User: How can an antibody grip a surface that mixes acidic and basic side chains with hydrophobic patches and exposed backbone? The target is a STAS-like domain-containing protein from Desulfovirgula thermocuniculi.

Target sequence: MRLFLGRYGPCLAGRALGREVRERIRETLAGSDRVILDFGGVEVASHGFCDEAFGKLAQEMGFSAFKRAVRFSNCSEDVAAVVRYALRERSRAVEGV

Starting antibody Fv: VH: QVQLVQSGAEVKKPGSSVKVSCKASGGSSNLFLISWVRQAPGQGLEWMGWIITIYGITNYAQKFQGRVIITADESSNTAYMELNSLKSEDTAVYYCAKVLTKFKYSGGGYTYTMEVIWGQGTMVTVSS VL: DIVLTQTPLSLPVSLGDQASISCRSSQSIEDDFFDSSLHWYLQKPGQSPKLLIYKVSNRASGVPDRFSGSGSGTDFTLKISRVEAEDLGVYFCSQSDFDNIFTFGAGTKLELK

A model of the two together, with the target as the first chain:
Amino acid sequence: MRLFLGRYGPCLAGRALGREVRERIRETLAGSDRVILDFGGVEVASHGFCDEAFGKLAQEMGFSAFKRAVRFSNCSEDVAAVVRYALRERSRAVEGV
Amino acid sequence: QVQLVQSGAEVKKPGSSVKVSCKASGGSSNLFLISWVRQAPGQGLEWMGWIITIYGITNYAQKFQGRVIITADESSNTAYMELNSLKSEDTAVYYCAKVLTKFKYSGGGYTYTMEVIWGQGTMVTVSS
Amino acid sequence: DIVLTQTPLSLPVSLGDQASISCRSSQSIEDDFFDSSLHWYLQKPGQSPKLLIYKVSNRASGVPDRFSGSGSGTDFTLKISRVEAEDLGVYFCSQSDFDNIFTFGAGTKLELK
């Protein structure tokens, strides 16, 4: 199942949008083993958006389950850097060390 | 077209510090994610670190952790790399680099193309 | 950090030859989260590196179709079907990992016999 995040515009910002996207991912995963998050057309994804949509979801699901279920596609390097940072930030908070 | 323009060559003594600037000009691209890469004479490329300028978030290669400080000034669209406690093996050309992604919508989907813009390089010579 | 090992380090050729350059990573760089970040650059003397191939097999803008990239997992290859004089220089592979750490191969010098 593929979700096109560019439908929300070229700038993905704000925690409210992040929560909305998180719920869309949950709904998709209720009916599907995997989701592909397609960032085509997305120029910017803010840290707050990425943390709400992906960071918190990964923390709630557990990172192993999240990695098996979610793929990020068509990310610019700018967007990928923020997504990876948000995911890593939440992973470090859970695992300690 | 976006260009990255770096500060000029420097000659430094061991134990001192150097701060190289990298300013984006032309086009409408902000720096956002900018990397620093060095190349010693006759050697390969060595990634030093990057910054996400709007957030001030940095990531450094382990080799440079504790000696490198990467910063940015949003108002001037300029990034900086400072390397402390210089040694002769720090003699190198220092580059900033930025990845640009362009996309087009066609046929019901997006296609991506990637470009990498490099600064012209800044020669830093460390000698007594 | 992921180590990228390039072979050969020096590749002498005649113009018109086919050339093949290998880049091997110390661990898989297939990222189930993200598209692969394996890229190839050409650096000519006195110049900054220039992107040739991004994400394993995609040619950058203006790069002739005699250049091709392939591979997966730990083994990646850049091929030049017919070497021209403008292709001479040093080729680097690069990658970024999940921790946003970037590394480069040591380079392969493509030079005339």

Expert: It needs to cover nonpolar surface while offering partners to the polar groups it buries. All structures and binding effects here are computed, not measured. H: and L: mark the antibody's heavy and light chains, unprefixed residues belong to the target, and numbering is sequential along each chain. Each trial is compared with the parent, the best design so far.

User: H:Leu33, in CDR-H1, rests against Glu77, Asp78 and Ala81. Would H:Leu33Ile be expected to raise or lower binding?

Expert: Neither; predicted binding is about the same, so the parent stays. Isoleucine packs only on Asp78, while H:Met114 picks up Glu77, perhaps compensating.

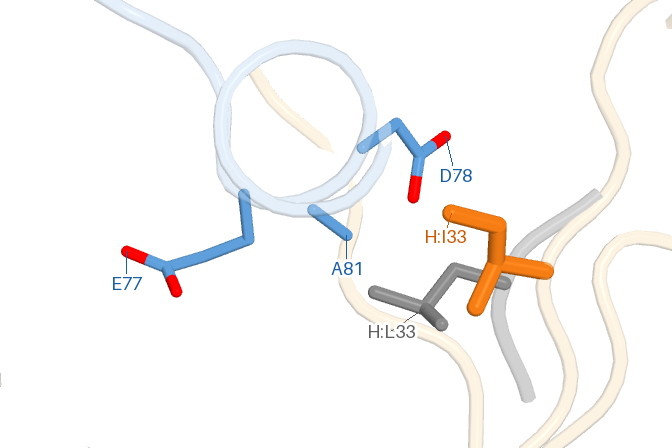
H:Leu33Ile beside Glu77, Asp78 and Ala81, with the old side chain gray, the new one orange and target residues blue. Here and below, any dashes link polar atoms that lie close in one sampled model; the text follows the consensus of the predictions, so the two can differ.

User: L:Asp35, in CDR-L1, forms a salt bridge with Arg71. Does L:Asp35Tyr leave affinity intact?

Expert: No, predicted affinity drops sharply. No reliable pose emerges, so the cause is uncertain, but tyrosine removes the charge pairing and adds bulk.

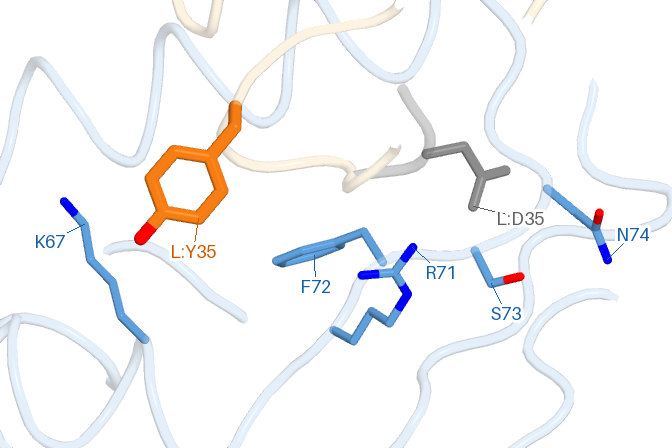
L:Asp35Tyr overlaid on the parent's pose, near Arg71, Phe72 and Asn74.

User: L:Asp97, in CDR-L3, only grazes Arg84. Would I regret ordering L:Asp97Glu?

Expert: Probably; modelled binding gets worse. The glutamate makes a backbone hydrogen bond with Arg84, so the contacts do not explain the decline.

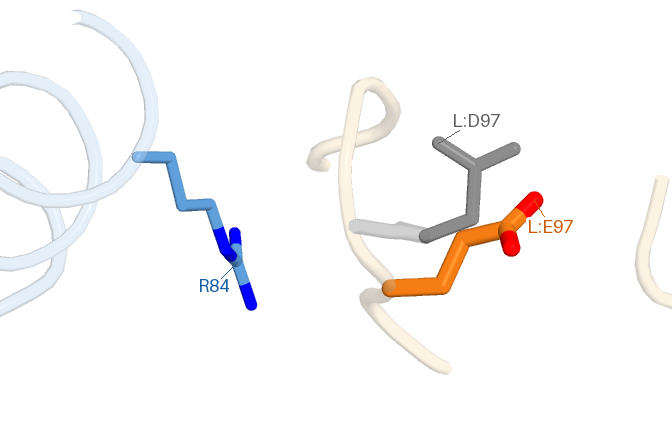
L:Asp97Glu beside Arg84.

User: What does H:Leu33Asn, replacing the leucine against Glu77, Asp78 and Ala81, do to the strength of the complex?

Expert: It is predicted to weaken it greatly. Asparagine hardly reaches those residues, and the salt bridge from H:Lys98 to Asp78 disappears. Since isoleucine is tolerated, this spot seems to need hydrophobic bulk despite the nearby acids.

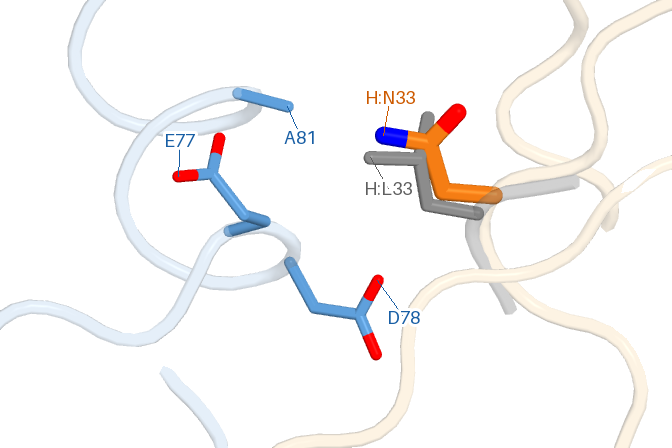
H:Leu33Asn beside Glu77, Asp78 and Ala81.

User: In CDR-H3, H:Phe103 lies against Gly41 and Glu43, and H:Tyr110 against Gly40 and Gly41. Does H:Phe103Ile + H:Tyr110Arg reduce the hold on the target?

Expert: Yes, the predicted hold is much reduced. Isoleucine finds no stable contact, and arginine just brushes Gly40. Glycines expose flat backbone that probably suits rings, though neither substitution can be blamed individually.

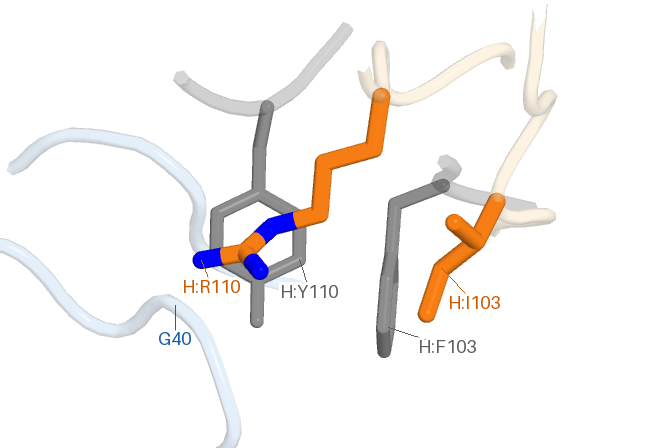
H:Phe103Ile + H:Tyr110Arg near Gly40, with the parent overlaid on the new pose.

User: Would H:Tyr110Leu alone, replacing the ring over both glycines, raise or lower binding?

Expert: Lower it, the predictions suggest. Leucine keeps Gly40 but loses Gly41, so hydrophobicity apparently cannot stand in for a broad ring.

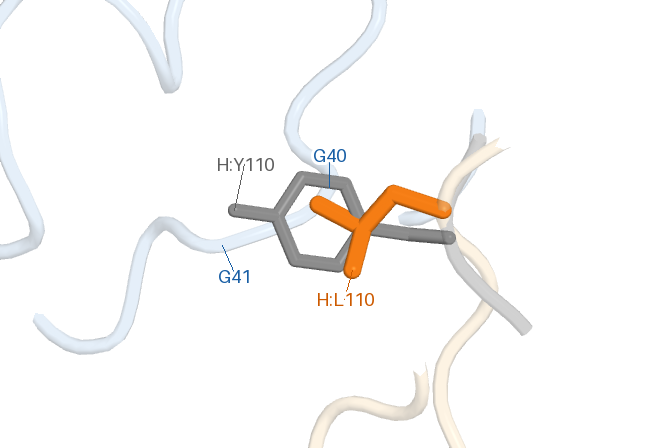
H:Tyr110Leu beside Gly40 and Gly41.

User: Does H:Phe103Tyr, at the position touching Gly41 and Glu43, leave affinity intact?

Expert: Predicted affinity actually increases, and this becomes the parent. Tyrosine covers Gly40 and Gly41 and hydrogen-bonds to the backbone of Asn74 and Ser76. Its hydroxyl likely anchors the ring between the two target loops, outweighing a lost backbone hydrogen bond between L:Asp32 and Arg71.

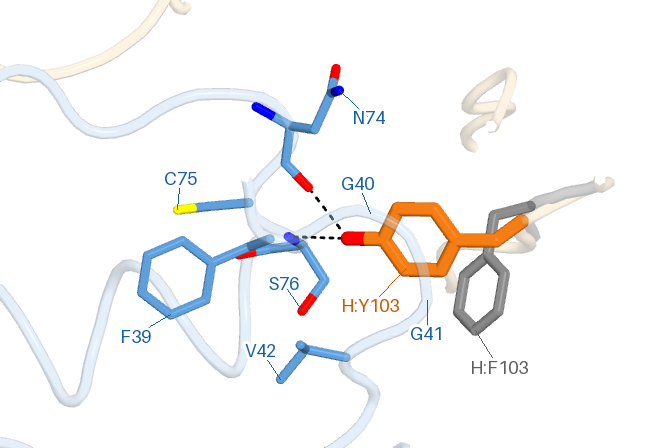
H:Phe103Tyr among Gly40, Gly41, Asn74 and Ser76.

User: H:Tyr112, also in CDR-H3, now leans on Ser76. Would I regret H:Tyr112Phe?

Expert: Not really; computed binding is about the same, and the parent stays. Phenylalanine packs on Asn74 instead, suggesting this hydroxyl contributes little.

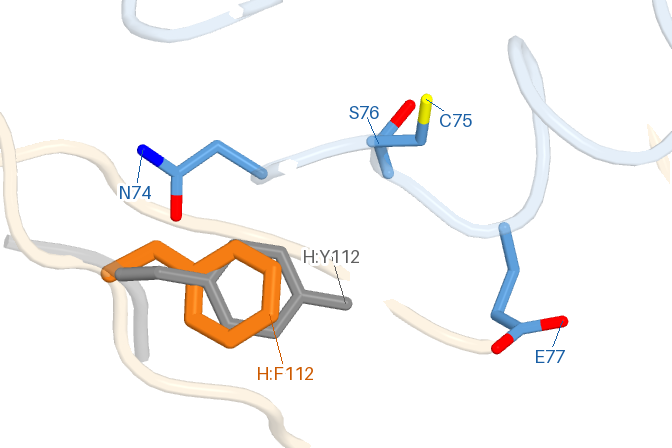
H:Tyr112Phe beside Asn74, Ser76 and Glu77.

User: L:Glu30 skims Arg71, and L:Ser96, in CDR-L3, hydrogen-bonds to Arg84. What does L:Glu30Tyr + L:Ser96Glu do to the complex?

Expert: It weakens it in the models. The tyrosine makes no lasting contact. The glutamate forms a salt bridge with Arg84 but sits near Glu77, and the contacts of L:Asp97 with Arg84 and L:Phe98 with Leu87 vanish. Charge repulsion may contribute, but the two substitutions are not separated.

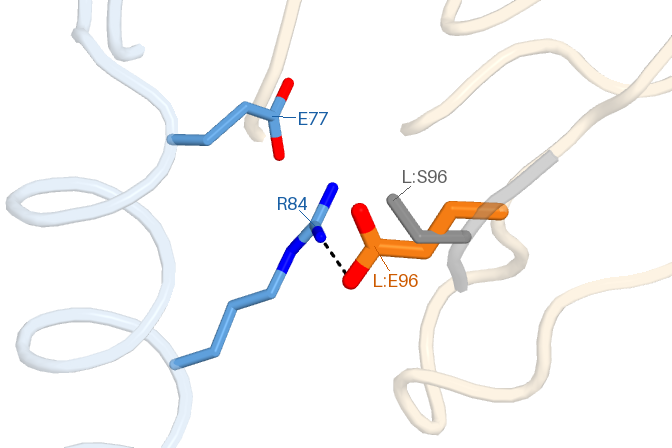
L:Ser96Glu beside Glu77 and Arg84.

User: H:Tyr103 covers the glycines and bonds to Asn74 and Ser76. Does H:Tyr103Ala reduce the hold?

Expert: Yes, the predicted hold falls steeply, with no dependable pose. A methyl group presumably replaces neither the ring's packing nor its hydrogen bonds.

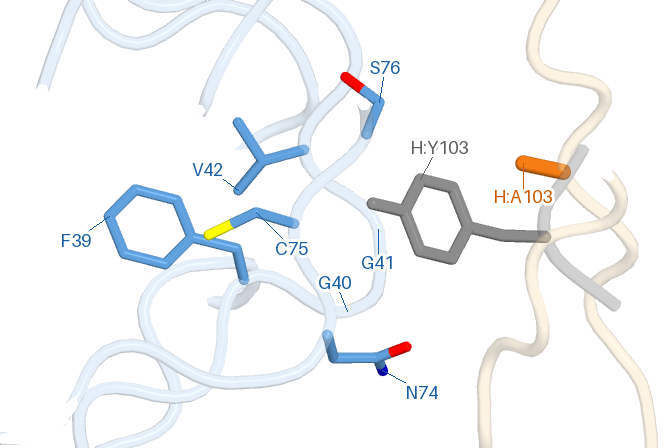
H:Tyr103Ala with Gly40, Gly41, Asn74 and Ser76.

User: L:Ser96 bonds to Arg84, and L:Asp99 has a backbone hydrogen bond with Arg88. Would L:Ser96Tyr + L:Asp99Ser raise or lower binding?

Expert: Neither; predicted binding barely moves, so the parent stays. Tyrosine packs against Glu77 and Arg84 and hydrogen-bonds to Glu77, while serine preserves the backbone bond. Both may be tolerated, or their effects may cancel.

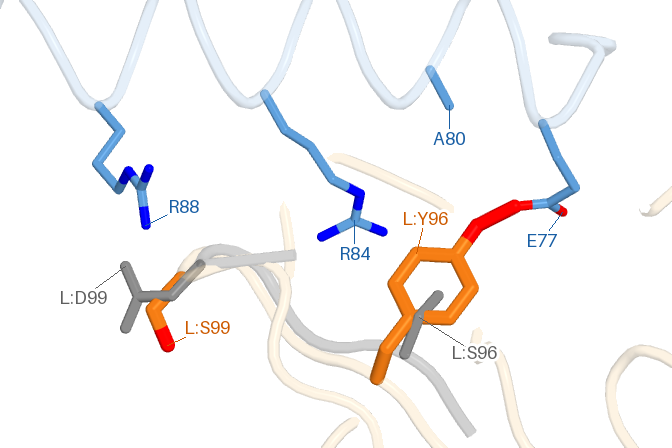
L:Ser96Tyr + L:Asp99Ser near Glu77, Arg84 and Arg88.

User: L:Phe34 nestles among Phe72, Cys75, Ala80, Val83 and Arg84. Does L:Phe34Glu + L:Ser96Gln, which also replaces the serine bonded to Arg84, leave affinity intact?

Expert: No, computed affinity drops heavily, and the pose is uncertain. Burying a charge in that largely hydrophobic pocket is a plausible cause, although a role for glutamine cannot be excluded.

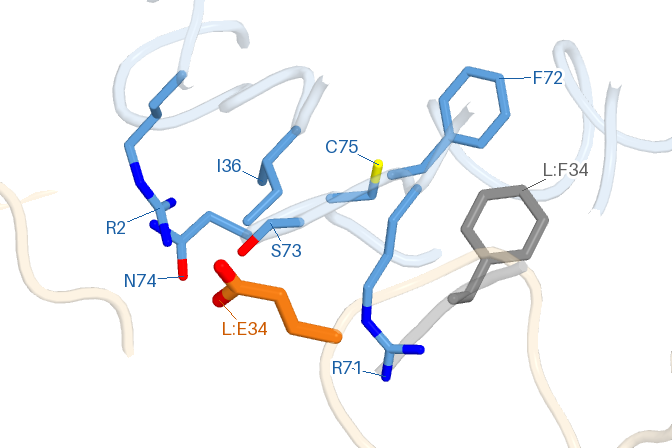
L:Phe34Glu overlaid on the parent's pose, near Arg71, Phe72 and Cys75.

User: L:Asp32, in CDR-L1, has a salt bridge with Arg84 in this parent. Would I regret L:Asp32Asn?

Expert: No, it improves predicted binding and becomes the parent. Asparagine lightly touches Arg34, Val70 and Arg71. L:Asp31 gains a backbone hydrogen bond with Arg71 and L:Phe98 meets Arg84, while L:Phe34 leaves Cys75. Removing one charge from this acidic loop may let it settle better.

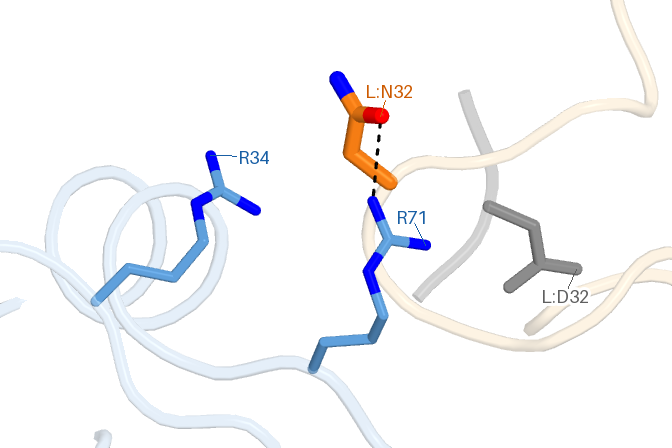
L:Asp32Asn near Arg34 and Arg71, with the preceding parent overlaid on the new pose.

User: What does L:Ser96Ile, replacing the serine bonded to Arg84, do to the complex?

Expert: Nothing notable is predicted, so the parent stays. Isoleucine packs on Arg84, perhaps offsetting the hydrogen bonds to that arginine lost from both the serine and L:Asp97.

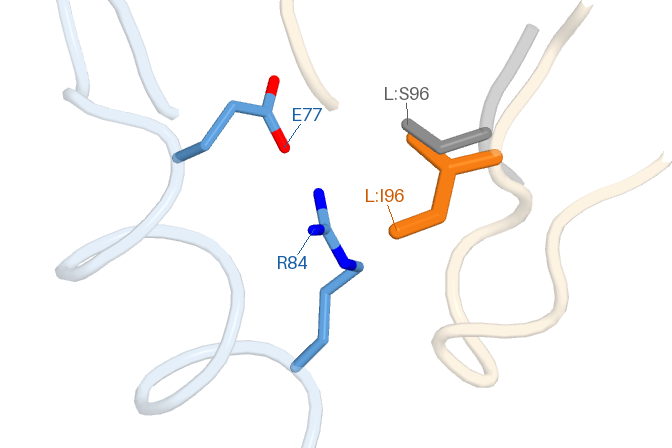
L:Ser96Ile beside Glu77 and Arg84.

User: H:Tyr112 leans on Ser76, and L:Ser96 still bonds to Arg84. Does H:Tyr112Gly + L:Ser96Ile reduce the hold?

Expert: No, the modelled hold becomes firmer, and both substitutions are kept. Glycine scarcely touches Asn74, and isoleucine packs on Glu77. H:Tyr110 gains a backbone hydrogen bond with Asn74, and L:Asn100 reaches Ala81. Isoleucine alone changes little, which points to glycine, possibly letting CDR-H3 sit closer, though it may need the isoleucine.

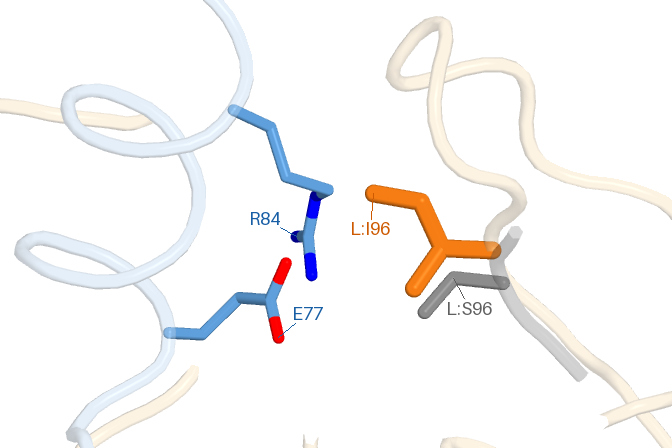
L:Ser96Ile in the double variant, beside Glu77 and Arg84.

User: Which design comes out best overall?

Expert: The one carrying H:Phe103Tyr + H:Tyr112Gly + L:Asp32Asn + L:Ser96Ile. It is predicted to bind far better than the start, with a confidently modelled interface.

Final sequence: VH: QVQLVQSGAEVKKPGSSVKVSCKASGGSSNLFLISWVRQAPGQGLEWMGWIITIYGITNYAQKFQGRVIITADESSNTAYMELNSLKSEDTAVYYCAKVLTKYKYSGGGYTGTMEVIWGQGTMVTVSS VL: DIVLTQTPLSLPVSLGDQASISCRSSQSIEDNFFDSSLHWYLQKPGQSPKLLIYKVSNRASGVPDRFSGSGSGTDFTLKISRVEAEDLGVYFCSQIDFDNIFTFGAGTKLELK

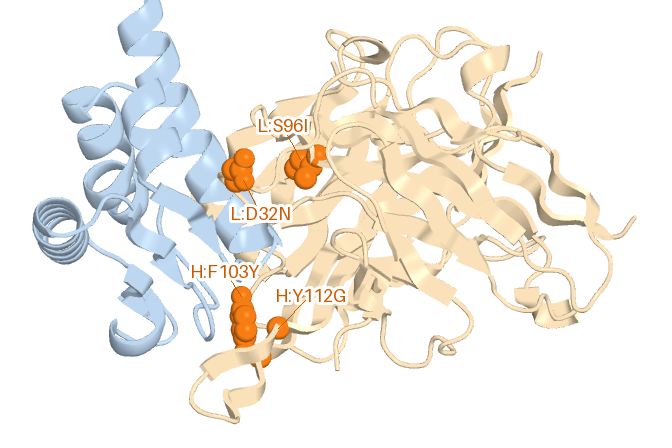
The whole final complex, with the target pale blue, the antibody pale orange and side chains that differ from the start as orange spheres.

User: What does this target want from a binder?

Expert: The predictions favor aromatic rings over Gly40 and Gly41, with H:Tyr110 packing there and H:Tyr103 also bonding to the backbone of Asn74 and Ser76. They favor a hydrophobic H:33 against the helix carrying Asp78, and an acidic L:35 facing Arg71. L:Phe33 and L:Phe34 cover the patch around Phe72 and Leu87, and H:Lys98 pairs with Asp78, though none is varied alone.

They also favor neutral asparagine at L:32, and glycine at H:112 together with isoleucine at L:96. They argue against losing the rings over the glycines, putting asparagine at H:33, giving L:35 a tyrosine or lengthening L:Asp97. Less certainly, they advise avoiding acids in the L:Phe34 pocket or at L:96, where Glu77 lies close by.